# Mutations at a minibinder's interface with orotidine 5'-phosphate decarboxylase

A proline just ahead of the target's first β-strand is the landmark of this site, which spans strands, loops and flanking helices. The target is orotidine 5'-phosphate decarboxylase from a marine sediment metagenome, and the sequence used may cover only part of the enzyme. All structures and effects on binding described here are computed, and none is measured.

Target sequence: MGVVSKIKEASDLPIIADFKIADVPHTNQRIARCAYDAGADAVIAHAFVGRDSLEAIIKVAEEKGDRGVIVVPNMSHPGASMFIGSVSERMAKLAVDVGATGVIGPATRPKEIMALRSWVGKELLILTPGVGV

Starting minibinder, 92 residues: SRNRFFDRMLELAEEASKVFEENGIEPPPGDGEYLDVVDEEGREKPVFRILVPPEAGIRIYVTSSKGRRIVVREPGESPEEVAERVREVLNN

Predicted structure:
């Protein structure tokens, strides 16, 4: 967290704490609060932990003001199809229901990005991770 | 939903898209995080951001009109040293 504070001092760019938060409600709150207090503008959390665990993070973001919550509604590796892939639409819509700022979408998969957009509407950000060179 | 973070991300996406368009430059493929601002035509605009992964491995992705740079925290590097390298990348 000290690194986040120093980077924030050096630039005006938004900082996203990519912790992939995935715990019970009170633990999610502590992790999110720590990240925001260190200067992160947004945190990333998994939707598969459910509504109460996501809402716990949303409440912290609302208390801090002007903070983002980015939700992961799926993953792109082959193993994701075993469990979370079949409920990805439900998880994307959960992100909307809890008032998340945006969702993570799959890079270079335009049909999946279009589907994700249709589920979350135009008011949520869709961020796609880059493929390193 | 609508907050300072949201607005800042949209501003960056619009600014980057304008710079690329005015210079006839295609955004680098697969080189970063995208902000999907879906308009009526379904166009996606690239976004420039800093990701802060778990403390043990800070990777900072910086995209500018001069290209994509990756700043990886080196062992023993202080937070101040990392921030200065990020600032240098952002200014060049």
């Amino acid at each position: 967290m000290g690194v986040v504070s120093k980077i924030k001092e050096a630039s005006d760019l938004p900082i996203i704490a990519d912790f992939k938060i995935a715990d019970v409600p009170h633990t999610n709150q502590r992790i999110a609060r720590c990240a925001y207090d260190a200067g992160a503008d947004a945190v990333i959390a998994h939707a598969f932990v459910g509504r109460d665990s996501l809402e716990a993070i949303i409440k912290v973001a609302e208390e801090k003001g002007d903070r983002g919550v980015i939700v992961v509604p799926n993953m792109s590796h082959p193993g994701a199809s075993m469990f979370i892939g079949s409920v990805s639409e439900r998880m994307a819509k959960l992100a909307v229901d809890v008032g998340a700022t945006g969702v993570i979408g799959p890079a270079t998969r335009p049909k999946e990005i279009m589907a994700l957009r249709s589920w979350v509407g135009k008011e949520l950000l869709i961020l796609t991770p880059g493929v390193g060179v | 939903s609508r907050n300072r973070f949201f607005d800042r991300m949209l501003e960056l996406a619009e600014e980057a898209s304008k710079v690329f368009e005015e210079n006839g430059i295609e955004p680098p493929p697969g080189d970063g995080e995208y902000l999907d601002v879906v308009d009526e035509e379904g166009r996606e605009k690239p976004v420039f951001r800093i990701l802060v992964p778990p403390e043990a491995g800070i990777r900072i992705y910086v995209t500018s009109s001069k290209g994509r740079r990756i700043v990886v925290r080196e062992p023993g590097e202080s937070p101040e040293e990392v921030a200065e390298r990020v600032r240098e990348v952002l200014n060049n």

Each candidate is made from the best design so far, called the incumbent, and compared with it. Mutations always belong to the binder.

## The N-terminal region and the loop after strand 3

N3Q is predicted to impair binding. The mutation lengthens an amide side chain by one methylene in the loop leading into the binder's helix 1. Neither the starting design nor this candidate can be placed reliably on the target, so contacts cannot explain the difference. The starting design remains the incumbent.

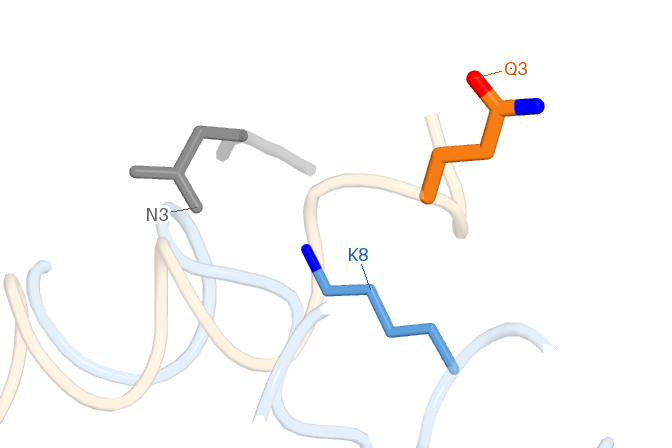
N3Q near target K8, with the old binder laid onto the new pose; in close-ups the old side chain is gray, the new one orange and target residues blue. Here and below, any dashes link polar atoms that lie close in one sampled model; the description keeps to bonds found in a majority of the models.

With F5K+F6H+V38K, predicted affinity decreases. Two phenylalanines in helix 1 and a valine in strand 1 give way to polar or charged residues. Loss of hydrophobic surface is a plausible cause, but the binding geometry is uncertain before and after, and the three effects cannot be separated. None of the mutations is kept.

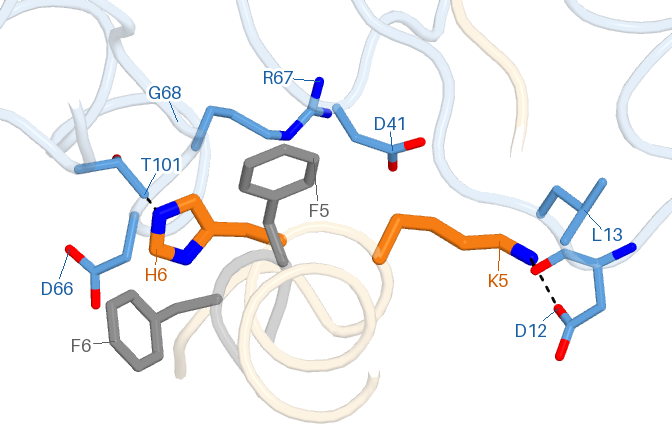
F5K and F6H with target D12, L13, D41, D66, R67, G68 and T101.

P54R leaves predicted affinity about the same. A rigid proline in the loop after strand 3 becomes a flexible, positively charged arginine. The binder still has no well-defined position on the target, so the comparison says little about what this loop would need in a formed interface. Proline stays.

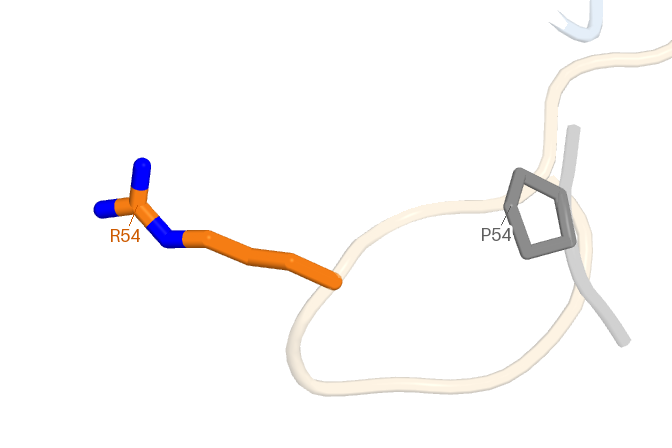
P54R, with the old binder laid onto the new pose and no target residue close enough to draw.

The F5L candidate is predicted to bind more weakly. Leucine keeps this helix 1 position hydrophobic but is smaller than phenylalanine and lacks its flat ring. That suggests size or shape matters here, although neither model is dependable enough to identify a lost contact. The starting design is retained.

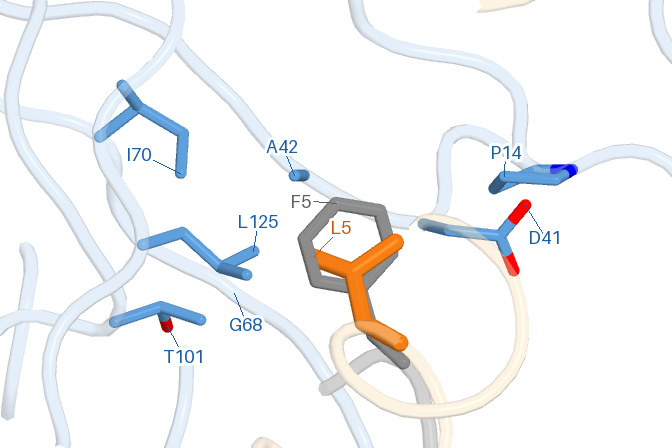
F5L with target P14, D41, A42, G68, I70, T101 and L125.

## Strand 3 and its adjoining loop

R49F is predicted to improve binding greatly. With arginine at this strand 3 position, the binder has no settled placement. With phenylalanine it takes up a defined one, and the new ring rests against target P14, the landmark proline, and I16 in the strand that follows.

Both target residues are nonpolar. An aromatic ring can cover them without the cost of stripping water from a charged group, which probably explains its advantage over arginine. The R49F candidate becomes the incumbent.

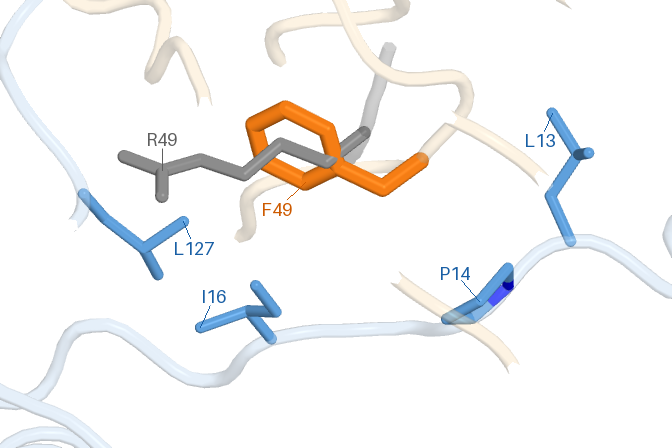
R49F with target L13, P14, I16 and L127.

With P54V, predicted affinity decreases sharply. In the incumbent, binder P54 lies against target F19, whereas valine finds no lasting partner on the target. Proline rings often stack well on aromatic side chains, and proline also restricts the backbone, so either packing or loop shape may be lost. The earlier indifference to P54R comes from a binder that has no defined interface to disturb. P54 is kept.

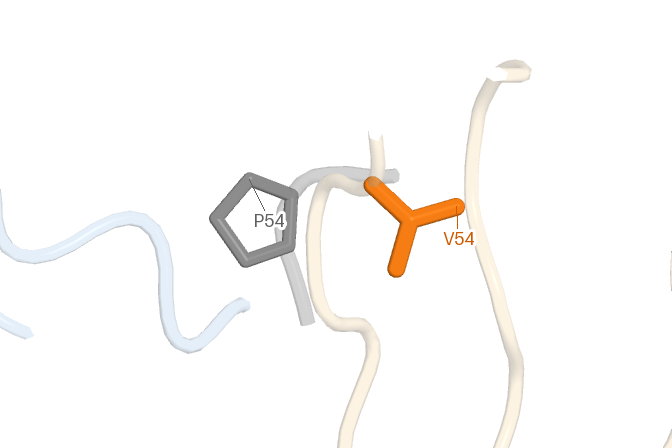
P54V, with the old binder superposed on the new pose and no target residue within drawing range.

## The N-terminus, helix 1 and strand 1

S1G is predicted to be harmless, though it brings no gain. The binder's first residue keeps its backbone hydrogen bond to the backbone of target A100, but loses serine's bond to the backbone of target G99. A salt bridge between binder R4 and target D66 also disappears. These polar contacts near the chain end seem to contribute little, perhaps because water readily replaces them. The incumbent is unchanged.

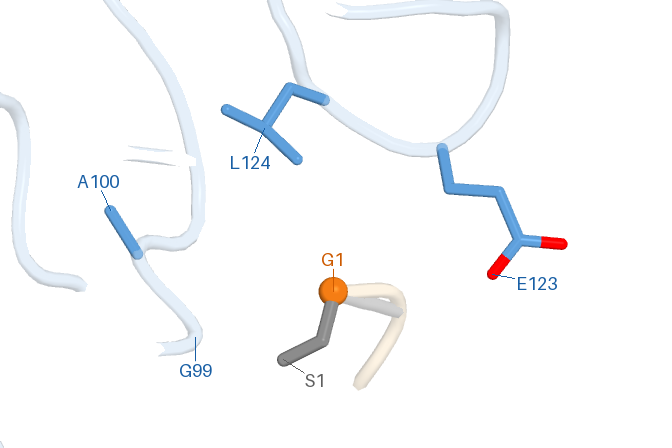
S1G with target G99, A100, E123 and L124.

For F6Y+P28N+D36N, predicted affinity increases. In helix 1, tyrosine preserves the packing of phenylalanine against target T101, E123, L124 and L125, and adds a hydrogen bond to the backbone of E123. Binder loop residue 28 only brushes target V131 as proline, and G130 and V131 as asparagine. In strand 1, binder residue 36 sheds its negative charge and keeps its backbone pairing with target T128.

Elsewhere, binder S1 loses its hydrogen bond to target G99, and binder R2 and L35 lose packing against target E123 and L127, respectively. The tyrosine hydroxyl is an attractive explanation for the net gain, but no candidate isolates it. All three mutations are carried forward.

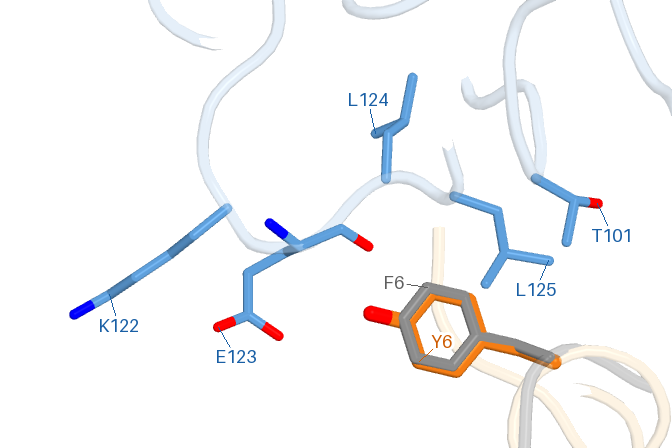
F6Y with target T101, K122, E123, L124 and L125.

Y34F+N36V+D39G is predicted to be very harmful. In the incumbent, the backbones of binder Y34 and N36 pair with those of target G130 and T128, while binder D39 grazes target R117. After the mutations, the complex can no longer be modelled with confidence. Glycine may loosen strand 1, or valine may alter how it sits, but the cause cannot be assigned. The candidate is discarded.

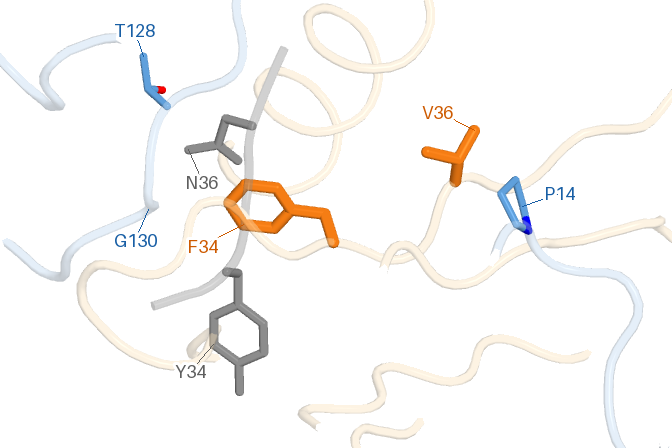
N36V and Y34F with target P14, T128 and G130, the candidate being laid onto the earlier design's pose.

Y34F alone makes no appreciable difference to predicted affinity. This loop residue keeps its backbone hydrogen bond to target G130, as expected of an interaction that does not use the hydroxyl, and neighbouring binder L35 gains packing against target L127 and P129. The preceding loss therefore probably stems from N36V, D39G or the combination. The incumbent keeps Y34.

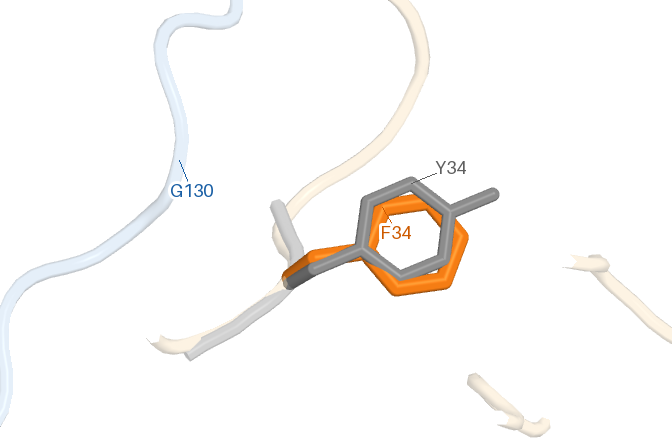
Y34F beside target G130.

The L35M candidate is predicted to bind about as tightly as the incumbent. Leucine in strand 1 only skims a largely nonpolar target patch comprising I16, I44, I104 and L127 through G130. The longer, flexible methionine settles against target I104, L127, T128 and P129, while binder P79 in helix 2 loses its contact with target K6. The local gain may be offset by the distant loss, and the mutation is not adopted.

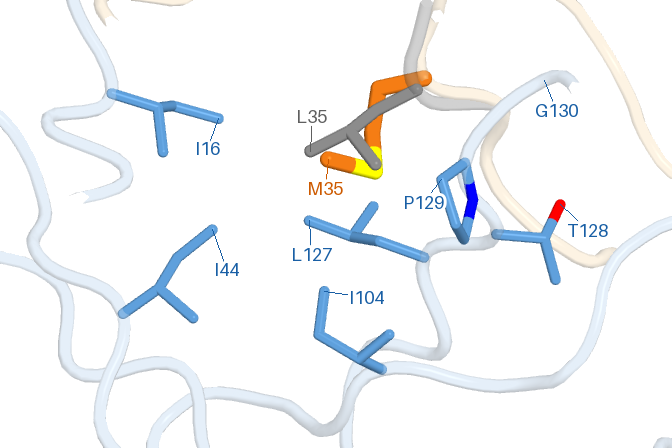
L35M with target I16, I44, I104, L127, T128, P129 and G130.

## The paired strands and their periphery

I50F is predicted to impair binding severely. Binder I50 in strand 3 packs against target I7 and L13 while its backbone pairs with target P14 and I16. Phenylalanine preserves these interactions and also reaches target S11 and I15. Farther away, binder G32 gains a backbone hydrogen bond with target V131, and binder L35 gains packing against target L127 and P129.

However, binder F49 loses its hold on target I16, and A83 and V86 of binder helix 2 lose theirs on target I7. The larger ring seems to act as a wedge, making contacts of its own while displacing more valuable ones. Isoleucine stays.

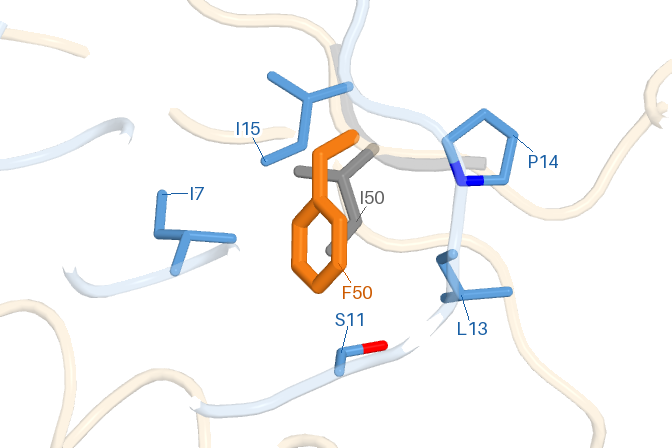
I50F with target I7, S11, L13, P14 and I15.

R2L is predicted to be neutral. Arginine in the binder's N-terminal loop makes only glancing contact with target E123, and leucine makes equally slight contact with target D66. Binder F5 gains packing against target P14, without evident benefit. Neither side chain at position 2 appears engaged enough to matter, and the incumbent stands.

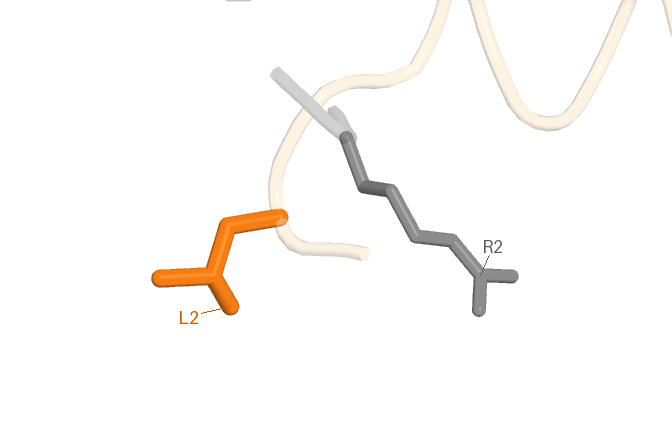
R2L, with the old binder overlaid on the new pose and no target residue near enough to show.

With L35K+E44I+L51T, the binder is predicted to bind far more weakly. Lysine brings a charge to the nonpolar patch beside strand 1 and merely grazes target T128, P129 and G130. In strand 2, binder E44 packs against target A107, I113 and T128 and hydrogen-bonds to T128 and the backbone of T108, whereas isoleucine sustains no contact. In strand 3, the shorter threonine hardly reaches target I16 and D18, against which leucine packs.

Binder N36 gains a hydrogen bond to target T128, but binder V37, R87 and L90 lose packing against target L127, A10 and S11, respectively. Each mutation has a plausible cost, so none can be blamed alone. All are rejected.

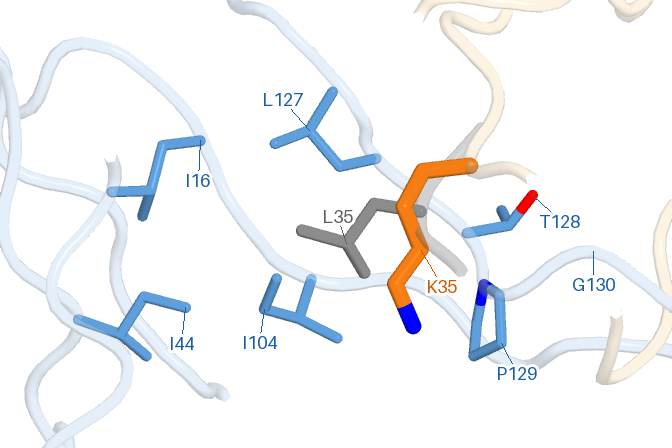
L35K with target I16, I44, I104, L127, T128, P129 and G130.

P53D is predicted to be helpful. Proline at the end of strand 3 lies at the limit of contact with target D18 and F19. Aspartate forms a salt bridge with target K20, although it also sits near the like charge of target D18. The attraction apparently outweighs the repulsion.

Shifts elsewhere may contribute as well. Binder L35, E44 and I58 gain packing against target P129, T108 and V3, respectively, while binder E44 loses it with target A107 and binder P79 with target K6. This candidate becomes the incumbent.

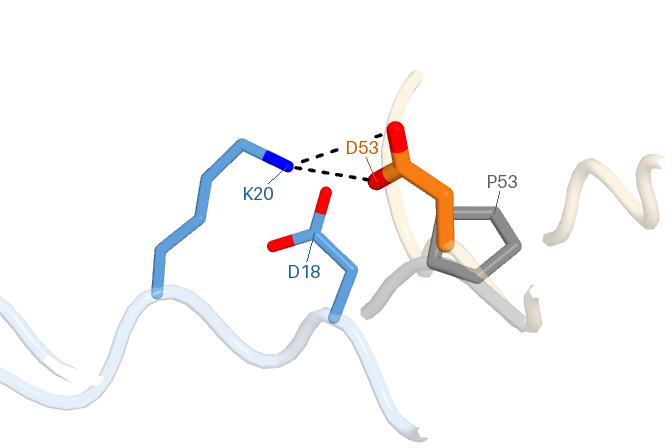
P53D with target D18 and K20.

## Helix 1 and the approach to strand 1

F5E causes a large decrease in predicted affinity. In the incumbent, this helix 1 phenylalanine nestles among target I16, D41, A42, G68, I70 and T101. With glutamate, no reliable bound arrangement emerges. A carboxylate would probably be poorly solvated in this pocket and repelled by target D41. Together with the losses for F5L and the candidate containing F5K, the result suggests a need for a large, nonpolar ring. F5 is retained.

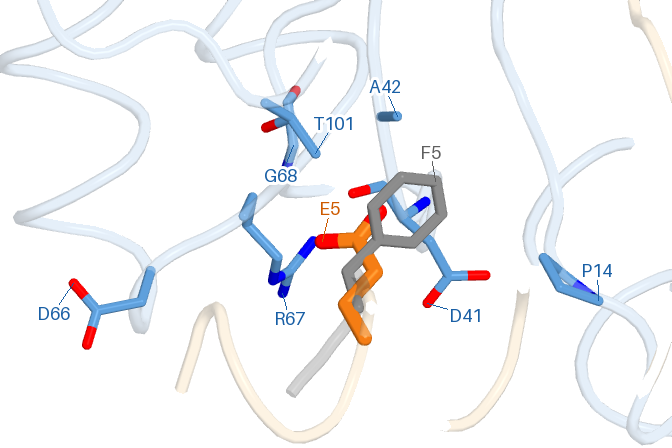
F5E with target P14, D41, A42, D66, R67, G68 and T101.

N28Y+L35F+R73N is predicted to be strongly harmful. Binder N28 only brushes the target loop from G130 to V133, whereas tyrosine packs against G130. Phenylalanine at binder position 35 keeps leucine's contacts with target T128 and P129 and adds I44, I104 and L127. Binder R73, in another loop, rests against target V3, and asparagine gives up that contact.

Binder S1, F5 and E44 also gain contacts with target G99, P14 and A107, respectively, while binder E44 loses packing against target T108 and binder F49 against target P14. The added bulk may shift the binder, or the long arginine side chain may be important; the combination does not distinguish these possibilities. The incumbent is kept.

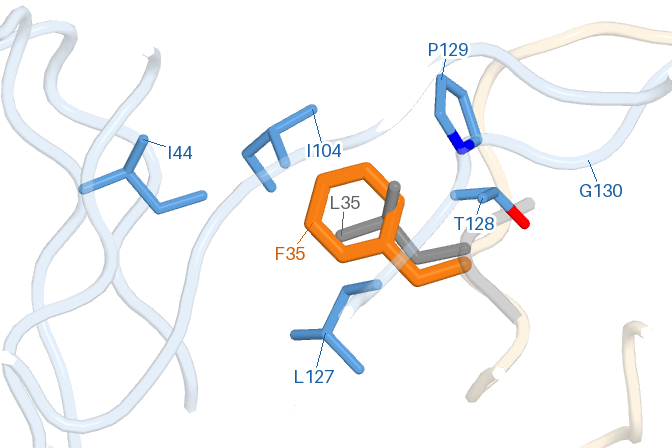
L35F with target I44, I104, L127, T128, P129 and G130.

With N28T, predicted affinity decreases. The light contact between asparagine and target G130 through V133 gives way to no persistent contact at all. Binder F49 and L51 lose packing against target P14 and I16, respectively, and binder E44 exchanges packing against target T108 for A107. Binder F5 gains contact with target P14, and binder L35 with target L127. The faint local contacts explain little, though a β-branched residue might reshape the loop and so disturb strand 3. N28 stays.

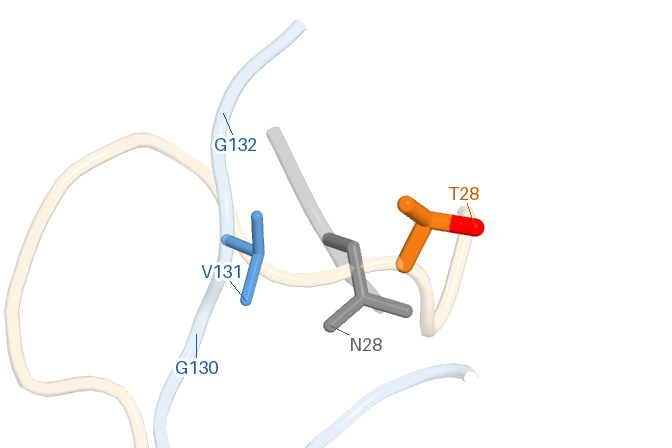
N28T with target G130, V131 and G132.

## The assembled interface

The best design overall carries F6Y+P28N+D36N+R49F+P53D. It is predicted to bind far more tightly than the starting design, and its interface is modelled with confidence.

Final sequence: SRNRFYDRMLELAEEASKVFEENGIEPNPGDGEYLNVVDEEGREKPVFFILVDPEAGIRIYVTSSKGRRIVVREPGESPEEVAERVREVLNN

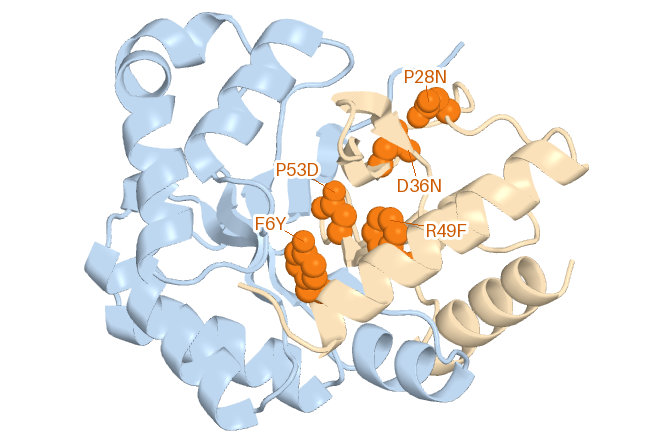
The whole final complex, with the target pale blue, the binder pale orange and the side chains that differ from the start as orange spheres.

The predictions favor a binder that pairs its backbone with two stretches of the target and covers the adjacent nonpolar surface. Binder I50 and V52 pair along target P14, I16 and D18, while binder Y34, N36 and V38 pair with target G130, T128 and I126. Binder helix 1 covers target P14 and L125, and helix 2 lies along the target's N-terminal helix, with a salt bridge from binder E80 to target K6.

The clearest predicted preferences come from single mutations. They favor phenylalanine at binder position 49 against target P14 and I16, and at position 5 in the pocket beside target I70. They also favor isoleucine at binder position 50, proline at 54 against target F19, aspartate at 53 within reach of target K20, and asparagine over threonine at 28. Support for binder Y6, N36 and the hydrogen-bonding E44 is less direct, because it comes only from combined mutations. Binder positions 1, 2, 34 and 35 tolerate the single substitutions tried.

The predictions disfavor arginine at binder position 49, a charged or smaller residue at 5, an aromatic ring at 50 and the loss of proline at 54 once the interface has formed. They also argue against adding bulk simply to gain local contacts, since the candidates in which binder F49 loses packing against target P14 or I16 are all predicted to bind more weakly.